# Substitutions in a minibinder against a Gloeophyllaceae TPR-like protein

The target is a TPR-like protein from Gloeophyllaceae.

Target sequence: MSKAETGEAERIERERKTGLAAYKNKDFKAAIRHLEKARKVSPDDISILVALGGAYLHIKDYQKSVDACEKVVRLCEGRPEGNTPAAEALATLSHAYFKLGDAPRALKCYRRSLAKYHGDIFSKLDKSKLPSKS

Starting binder sequence: MSKKKRELYELFKSFKEFMKELEDSEKSDPFYKKMKERGKSMMKEMKKELKEGGDDDDELDELLD

Predicted starting complex, target first:
């Protein structure tokens, strides 16, 4: 690996760490600034995307929260080890979609989040009496 | 009732049943508690929206109670 590639990788890892720390400290605007820089280089990093989804939710940018969290759900699809980040992303999606006025999708995400987190009981409820897309 | 309002009514009805089962499950960890609180908040807002519009539907009033 060249010196330039090593230096950029170290800078991006510092942005990732700084952004995640800002998120933990509830400095959501700072978190977004740093994590968006890190995302440019690591667009599929699940930790970055989960934190961005939460941060955008807290500053009430519900559409950007949806965009980040939908990507987490896609990346975790079919992977048991992805159930925890998928459950968290779906929880955020439920809130964001509800605020965007899409109650059917919000409630579907709400139930999917619990199904990912707690297993079979809520998986049965996911077949649910809720209206589905035709 | 309008088509859109009827769709919200059916959604609320189904979600109310889901929330009852969720409460009966007795799970209590922090993620579960957060989701219970969020679900109740969403039901409250759906109930408010279903009541807006000056509608005198007795069936709706009973469901929302």
């Amino acid at each position: 690996m060249s010196k330039a590639e090593t230096g950029e990788a170290e800078r991006i890892e510092r942005e990732r760490k700084t952004g995640l720390a800002a998120y933990k400290n509830k400095d959501f605007k700072a978190a977004i600034r740093h994590l968006e820089k890190a995302r440019k280089v690591s667009p599929d990093d699940i930790s970055i995307l989960v934190a961005l989804g939460g941060a955008y939710l807290h500053i009430k940018d519900y559409q950007k929260s949806v965009d980040a969290c939908e990507k987490v759900v896609r990346l975790c699809e079919g992977r048991p080890e992805g159930n925890t980040p998928a459950a968290e992303a779906l929880a955020t999606l439920s809130h964001a979609y509800f605020k965007l006025g899409d109650a059917p999708r919000a409630l579907k995400c709400y139930r999917r989040s619990l199904a990912k987190y707690h297993g079979d009981i809520f998986s049965k409820l996911d077949k649910s009496k809720l209206p589905s897309k035709s | 009732m309008s088509k859109k309002k009827r769709e919200l009514y059916e959604l609320f009805k189904s979600f109310k049943e889901f929330m009852k089962e969720l409460e009966d499950s007795e799970k209590s960890d922090p993620f579960y508690k957060k989701m219970k609180e969020r679900g109740k908040s969403m039901m409250k807002e759906m109930k408010k929206e279903l009541k807006e519009g000056g509608d005198d539907d007795d069936e709706l009033d009973e469901l929302l109670d």

All structures and outcomes here come from computation, not from experiment.

## Helix 2 beside target A91 and H95

The first mutant combines E21I in binder helix 1 with R38Y in helix 2. Predicted affinity is far lower than for the starting design, which remains the incumbent, the best design so far. Originally, E21 grazes target L125 and R38 hydrogen-bonds to the backbone of target A91. The mutant cannot be placed reliably on the target, so its contacts offer no explanation.

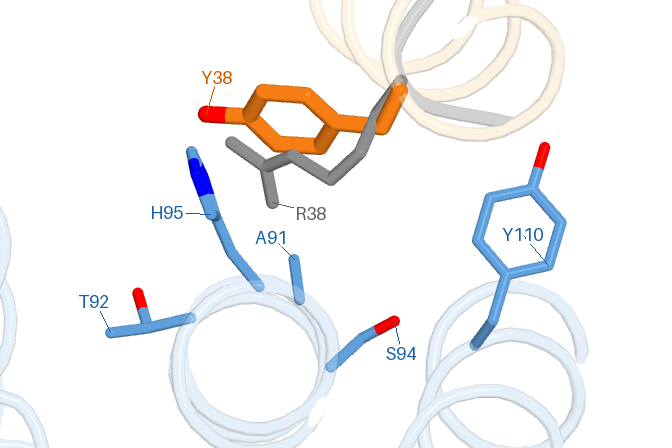
Binder R38Y near target A91, S94, H95 and Y110, with the old side chain gray, the new one orange and target residues blue. The close-ups each come from a single predicted structure, whose polar contacts are dashed; the text counts only contacts that most of the models share.

Pairing R38Y with S14E in helix 1 leaves predicted affinity about the same, and neither is kept. Y38 trades the arginine's bond to target A91 for hydrogen bonds to target S94 and H95, and rests against both and Y110. E14 forms a salt bridge with target R111, where serine had no stable partner. A gain at one site may offset a loss at the other.

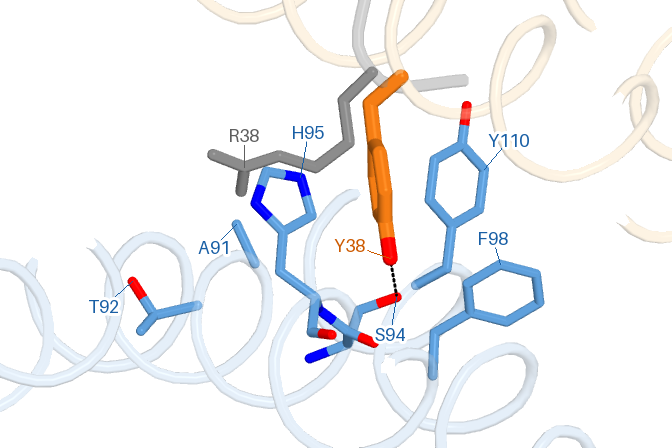
Binder R38Y among target A91, S94, H95, F98 and Y110.

## The surface from target Y110 to F122

With E10Y in helix 1 and Y32F in helix 2, predicted affinity is lower. Binder position 10 makes no lasting contact as either residue. Without its hydroxyl, the ring at 32 keeps target L114 and H118 but loses F122. New polar links, from binder K27 to target D120 and binder D29 to target H118, apparently do not compensate.

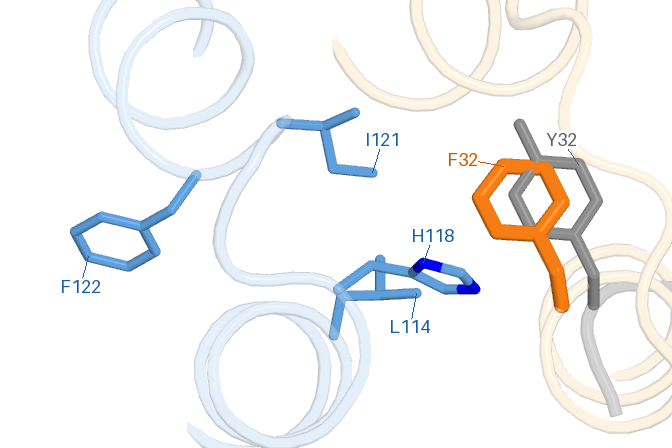
Binder Y32F beside target L114, H118, I121 and F122.

Y32F next comes with F15L in helix 1. Predicted affinity is essentially unchanged, and the incumbent stays. L15 reaches target L107 and Y110 as phenylalanine did, suggesting that leucine can fill much the same hydrophobic space. F32 shifts from target L114, H118 and F122 to Y117, while binder L22 loses target Y110.

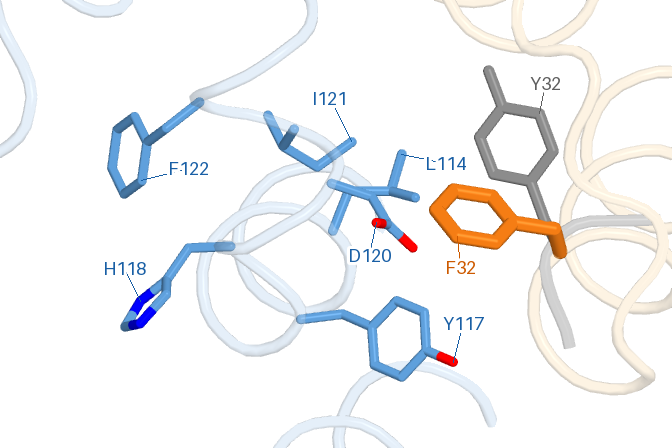
Binder Y32F with target L114, Y117, H118 and F122.

Combining Y32F with F18I in helix 1 gives far higher predicted affinity, and this mutant becomes the incumbent. F18 spanned target Y110, R111, L114 and L125, whereas I18 touches only Y110; F32 retains target H118. Binder S14 gains target L107, M42 gains target H95, and R38 exchanges its hydrogen bond to target A91 for packing. Binder L11 and L22 lose target P104 and Y110, respectively. The smaller residue at 18 may let the helices settle better, although its effect cannot be separated from that of Y32F.

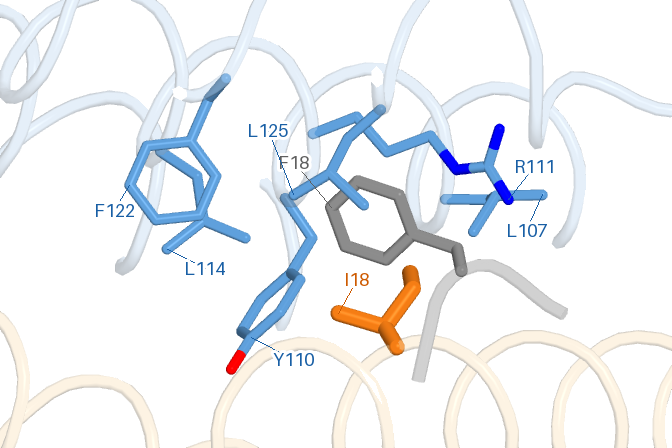
Binder F18I facing target L107, Y110, R111, L114 and L125.

## The face spanning target F98, L107 and H118

F15M in helix 1 and R38H in helix 2 make predicted affinity far lower than the new incumbent's. Flexible M15 holds target Y110 but lets go of L107. H38 keeps the contact with target A91, bonds to its backbone, and adds target H95 and Y110. Binder E7 and K27 also gain target P104 and H118. The lost hydrophobic contact may outweigh these additions, or histidine may be a poor replacement for the long, charged arginine.

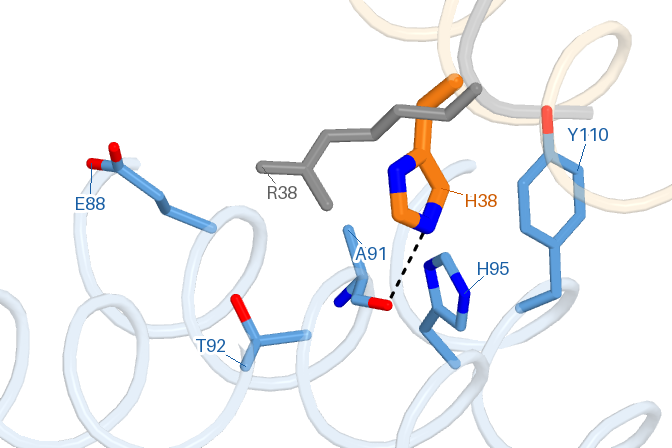
Binder R38H near target E88, A91, T92, H95 and Y110.

Predicted affinity is far lower with F32L and M42I, both in helix 2. L32 keeps target H118 and adds F122, but I42 touches only target F98, where methionine also covered S94 and H95. Binder M19 loses target Y110, while contacts appear with target P104, I121 and L125. Short, branched isoleucine plausibly lacks the reach needed at 42.

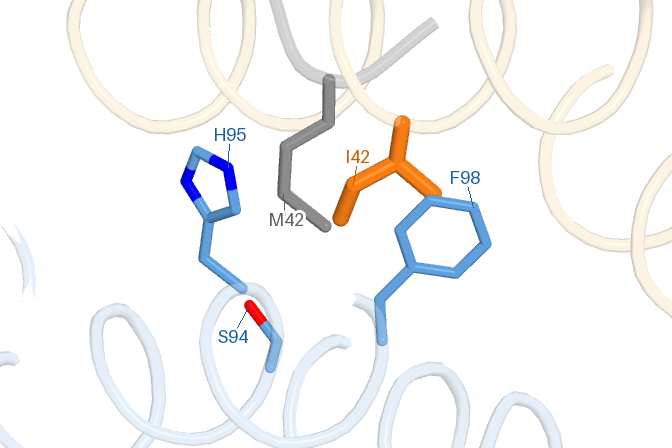
Binder M42I against target S94, H95 and F98.

The mutant carrying F15H and F32V has far lower predicted affinity. In the incumbent, F15 lies against target L107 and Y110, and F32 against target H118. No dependable arrangement emerges for the mutant. A more polar ring at 15 and a much smaller side chain at 32 could weaken the hydrophobic hold of both helices.

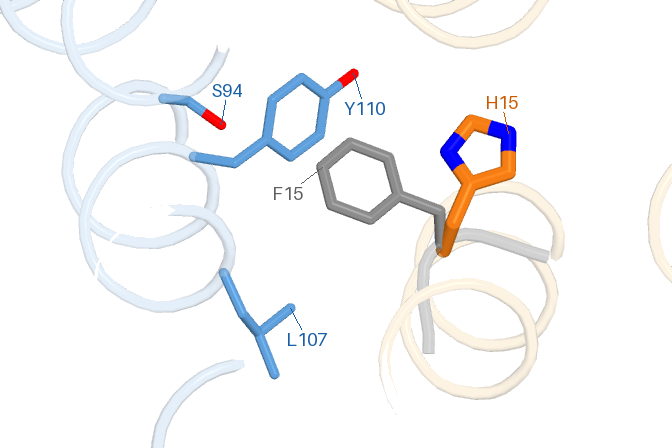
Binder F15H, overlaid on the incumbent's pose, near target S94, L107 and Y110.

L8I in helix 1 and E49D in helix 2 lower predicted affinity. Both original residues touch target F98, and E49 forms a salt bridge with target K99; neither replacement keeps a stable contact. Binder M42 also loses target H95 and gains Y110. The substitutions preserve chemical character, so geometry is the likely problem: aspartate is shorter than glutamate, and isoleucine branches closer to the backbone than leucine.

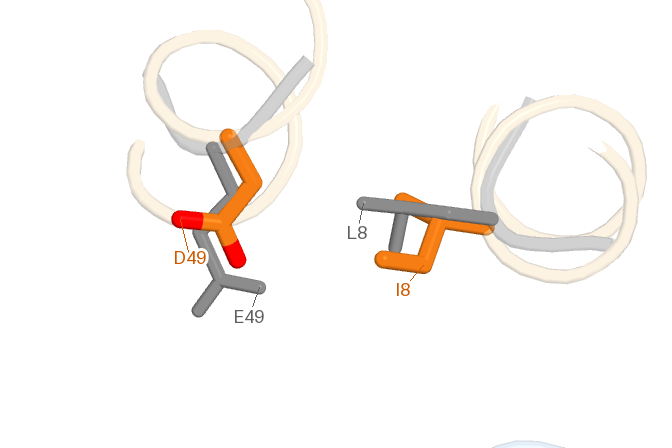
Binder E49D and L8I, with the earlier binder overlaid on the mutant's pose.

Introducing L11Y and I18Y into helix 1 leaves predicted affinity far lower. L11 normally sits among target F98, A103, A106 and L107, and I18 against target Y110. The mutant's position is too uncertain to assign contacts. Bulky tyrosines may crowd these sites and bring hydroxyls into largely nonpolar surroundings.

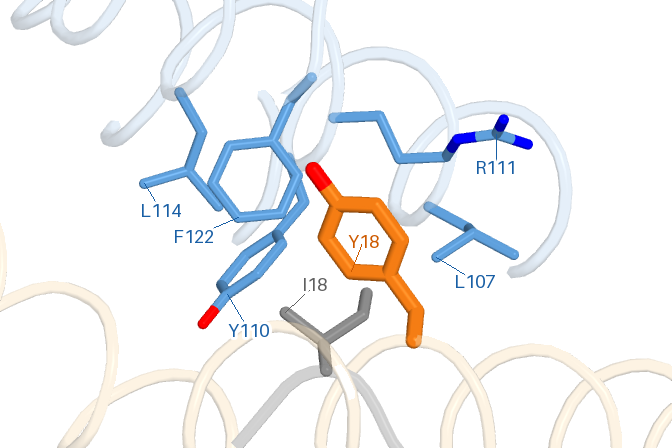
Binder I18Y with target L107, Y110, R111, L114 and F122.

## The binder loop and its flanking helices

With K13I in helix 1 and K27P in the following loop, predicted affinity is higher, and both join F18I and Y32F in the incumbent. Neither position has a persistent target contact before or after, and binder D29 loses its packing against target Y117, so direct contacts do not explain the gain. Proline restricts the backbone and may favor a useful loop shape, but K13I could also contribute.

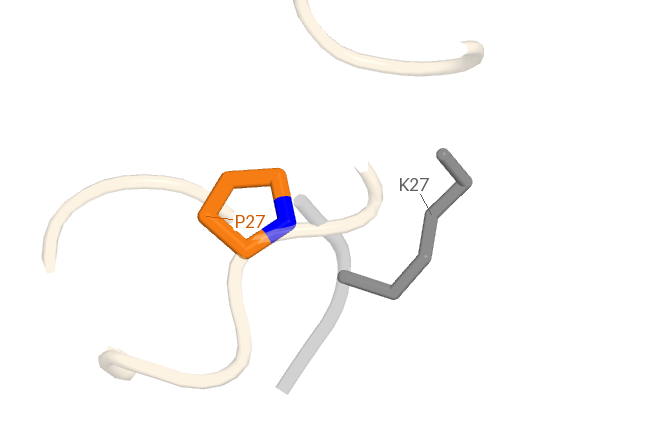
The K27P substitution in the binder.

F32K and R38Y, both in helix 2, give far lower predicted affinity. In the updated incumbent, F32 nestles among target L114, Y117, H118 and F122. R38 forms a salt bridge with target E88, touches A91 and hydrogen-bonds to T92. The mutant yields no trustworthy placement, but a charge in the aromatic cluster and the loss of one beside target E88 are both plausible costs.

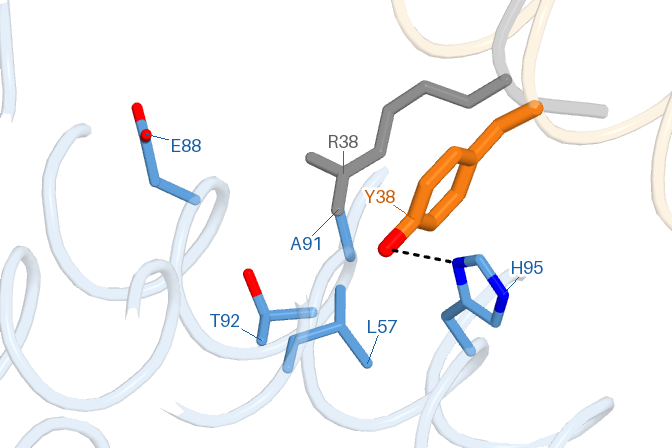
Binder R38Y near target L57, E88, A91, T92 and H95.

Predicted affinity is also far lower for F15V with F32V. V15 keeps target Y110 but loses L107, and V32 merely brushes target H118 in place of the whole cluster. Binder M19 loses target Y110 and E49 loses target F98 and K99, although E7 and I18 gain target P104 and L125. Valine seems too small to replace these rings, and the disturbance extends along the interface.

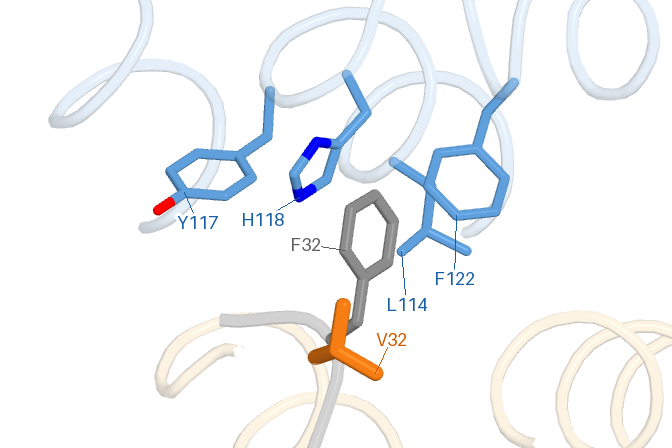
Binder F32V beside target L114, Y117, H118 and F122.

L22V in helix 1 together with D29Y in the loop makes predicted affinity far lower. V22 touches target L114 as leucine did. Y29 only skims target Y117, where aspartate skimmed Y117 and H118. These small contact changes do not account for the result. Valine's weaker helix preference, or the loss of an aspartate that could cap helix 2, might matter instead.

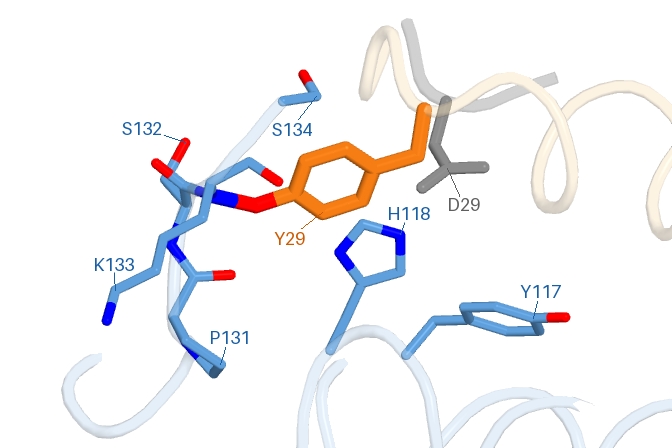
Binder D29Y near target Y117, H118 and P131 to S134.

E21I in helix 1 and E26K in the loop leave predicted affinity roughly level, and neither is carried forward. I21 rests against target L125, where glutamate only grazed F122 and L125. Binder position 26 has no stable partner with either charge. Extra hydrophobic contact at this edge appears to add little.

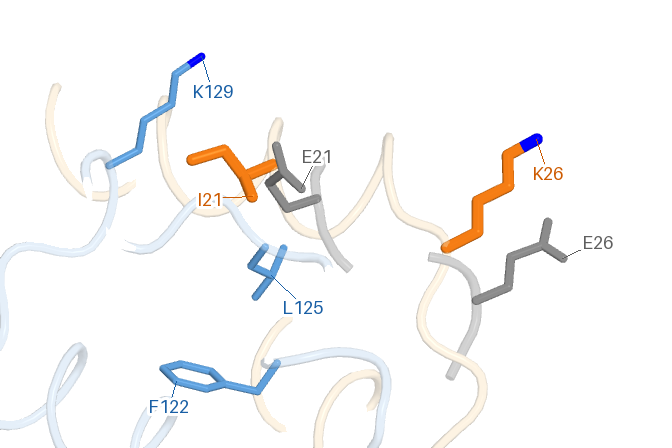
Binder E21I and E26K with target F122, L125 and K129.

## The polar patch at target E88 and T92

When R38Y accompanies D61L in helix 3, predicted affinity is far lower. Y38 still touches target A91 but lacks arginine's salt bridge to E88 and hydrogen bond to T92, while binder M42 gains target Y110. Position 61 makes no lasting target contact in either form. The lost polar links are the likelier cause, though D61L could affect the binder's own fold.

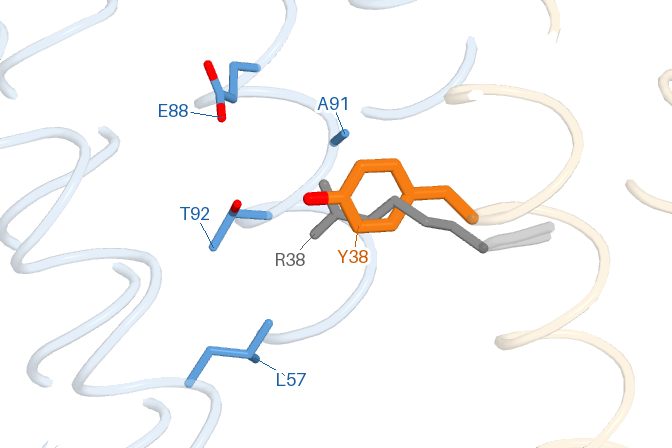
Binder R38Y beside target L57, E88, A91 and T92.

R38Y with E10Y in helix 1 likewise has far lower predicted affinity. Y38 lies against target A91 and H95 and hydrogen-bonds to H95, and binder M42 again gains target Y110. Position 10 remains without a stable partner. The new bond apparently cannot replace those to target E88 and T92. Tyrosine at 38 is tolerated only in the earlier S14E mutant, made from a design whose arginine lacked these links.

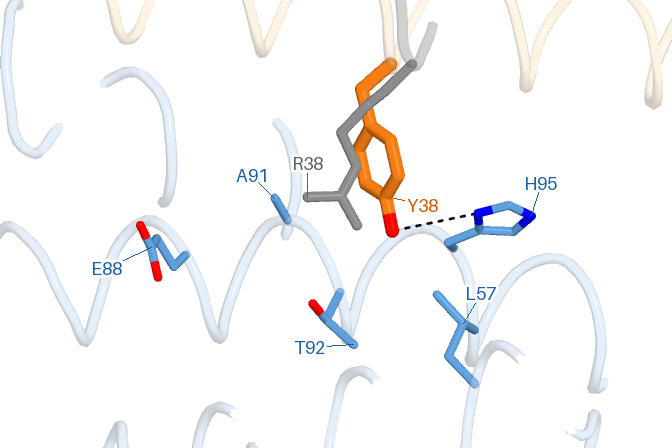
Binder R38Y among target E88, A91, T92 and H95.

## Helix 1 beside target L114 and L125

I18F and E21F, a turn apart in helix 1, give far lower predicted affinity. The restored F18 adds target R111 and L114 to Y110, and F21 makes firmer contact with target L125 than glutamate did. However, binder S14 loses target L107 and E49 loses target F98. The S14 contact first appeared with I18, which supports the idea that bulk here keeps the binder from seating well elsewhere.

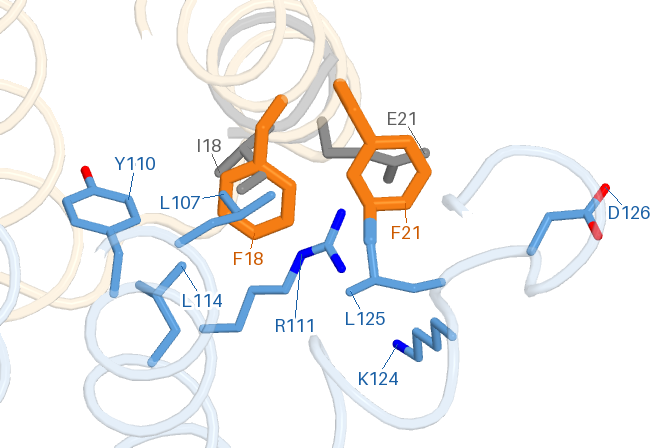
Binder I18F and E21F facing target L107, Y110, R111, L114 and L125.

## The whole interface

The best design overall carries K13I, F18I, K27P and Y32F, and its predicted affinity is far higher than the starting design's. Its interface is modelled with confidence.

Final binder sequence: MSKKKRELYELFISFKEIMKELEDSEPSDPFFKKMKERGKSMMKEMKKELKEGGDDDDELDELLD

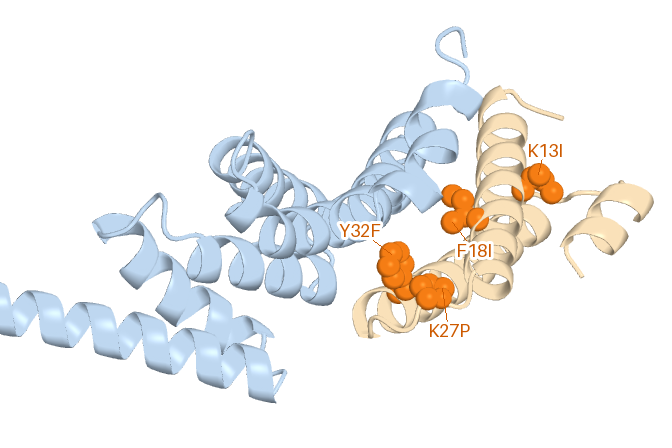
The final complex, with the target pale blue, the binder pale orange and side chains that differ from the start as orange spheres.

The predictions favor a hydrophobic face on two binder helices, bordered by long charged side chains. Because the substitutions come in pairs, preferences at single positions are inferences.

On helix 1, they favor leucines at 8 and 11 against target F98 and its neighbors, and phenylalanine, or possibly leucine, at 15 to reach both target L107 and Y110. Isoleucine is preferred to an aromatic ring at 18, with M19 beside it on target Y110 and L22 on target L114.

On helix 2, the favored design sets F31 and F32 around target Y117, M35 across target A91, Y110 and L114, and M42 and M46 against target F98. Binder K34 and R38 pair with target E88, while E45 and E49 pair with target K99. Proline at 27 with isoleucine at 13 is favored despite making no stable contact.

The predictions disfavor mutants with small or strongly polar residues at 15 and 32, aromatic bulk at 11 and 18, shorter side chains at 42 and 49, or a ring replacing R38 once it engages target E88. Added contacts at the edges do not appear to make up for losing the fit around target F98, L107 and Y110.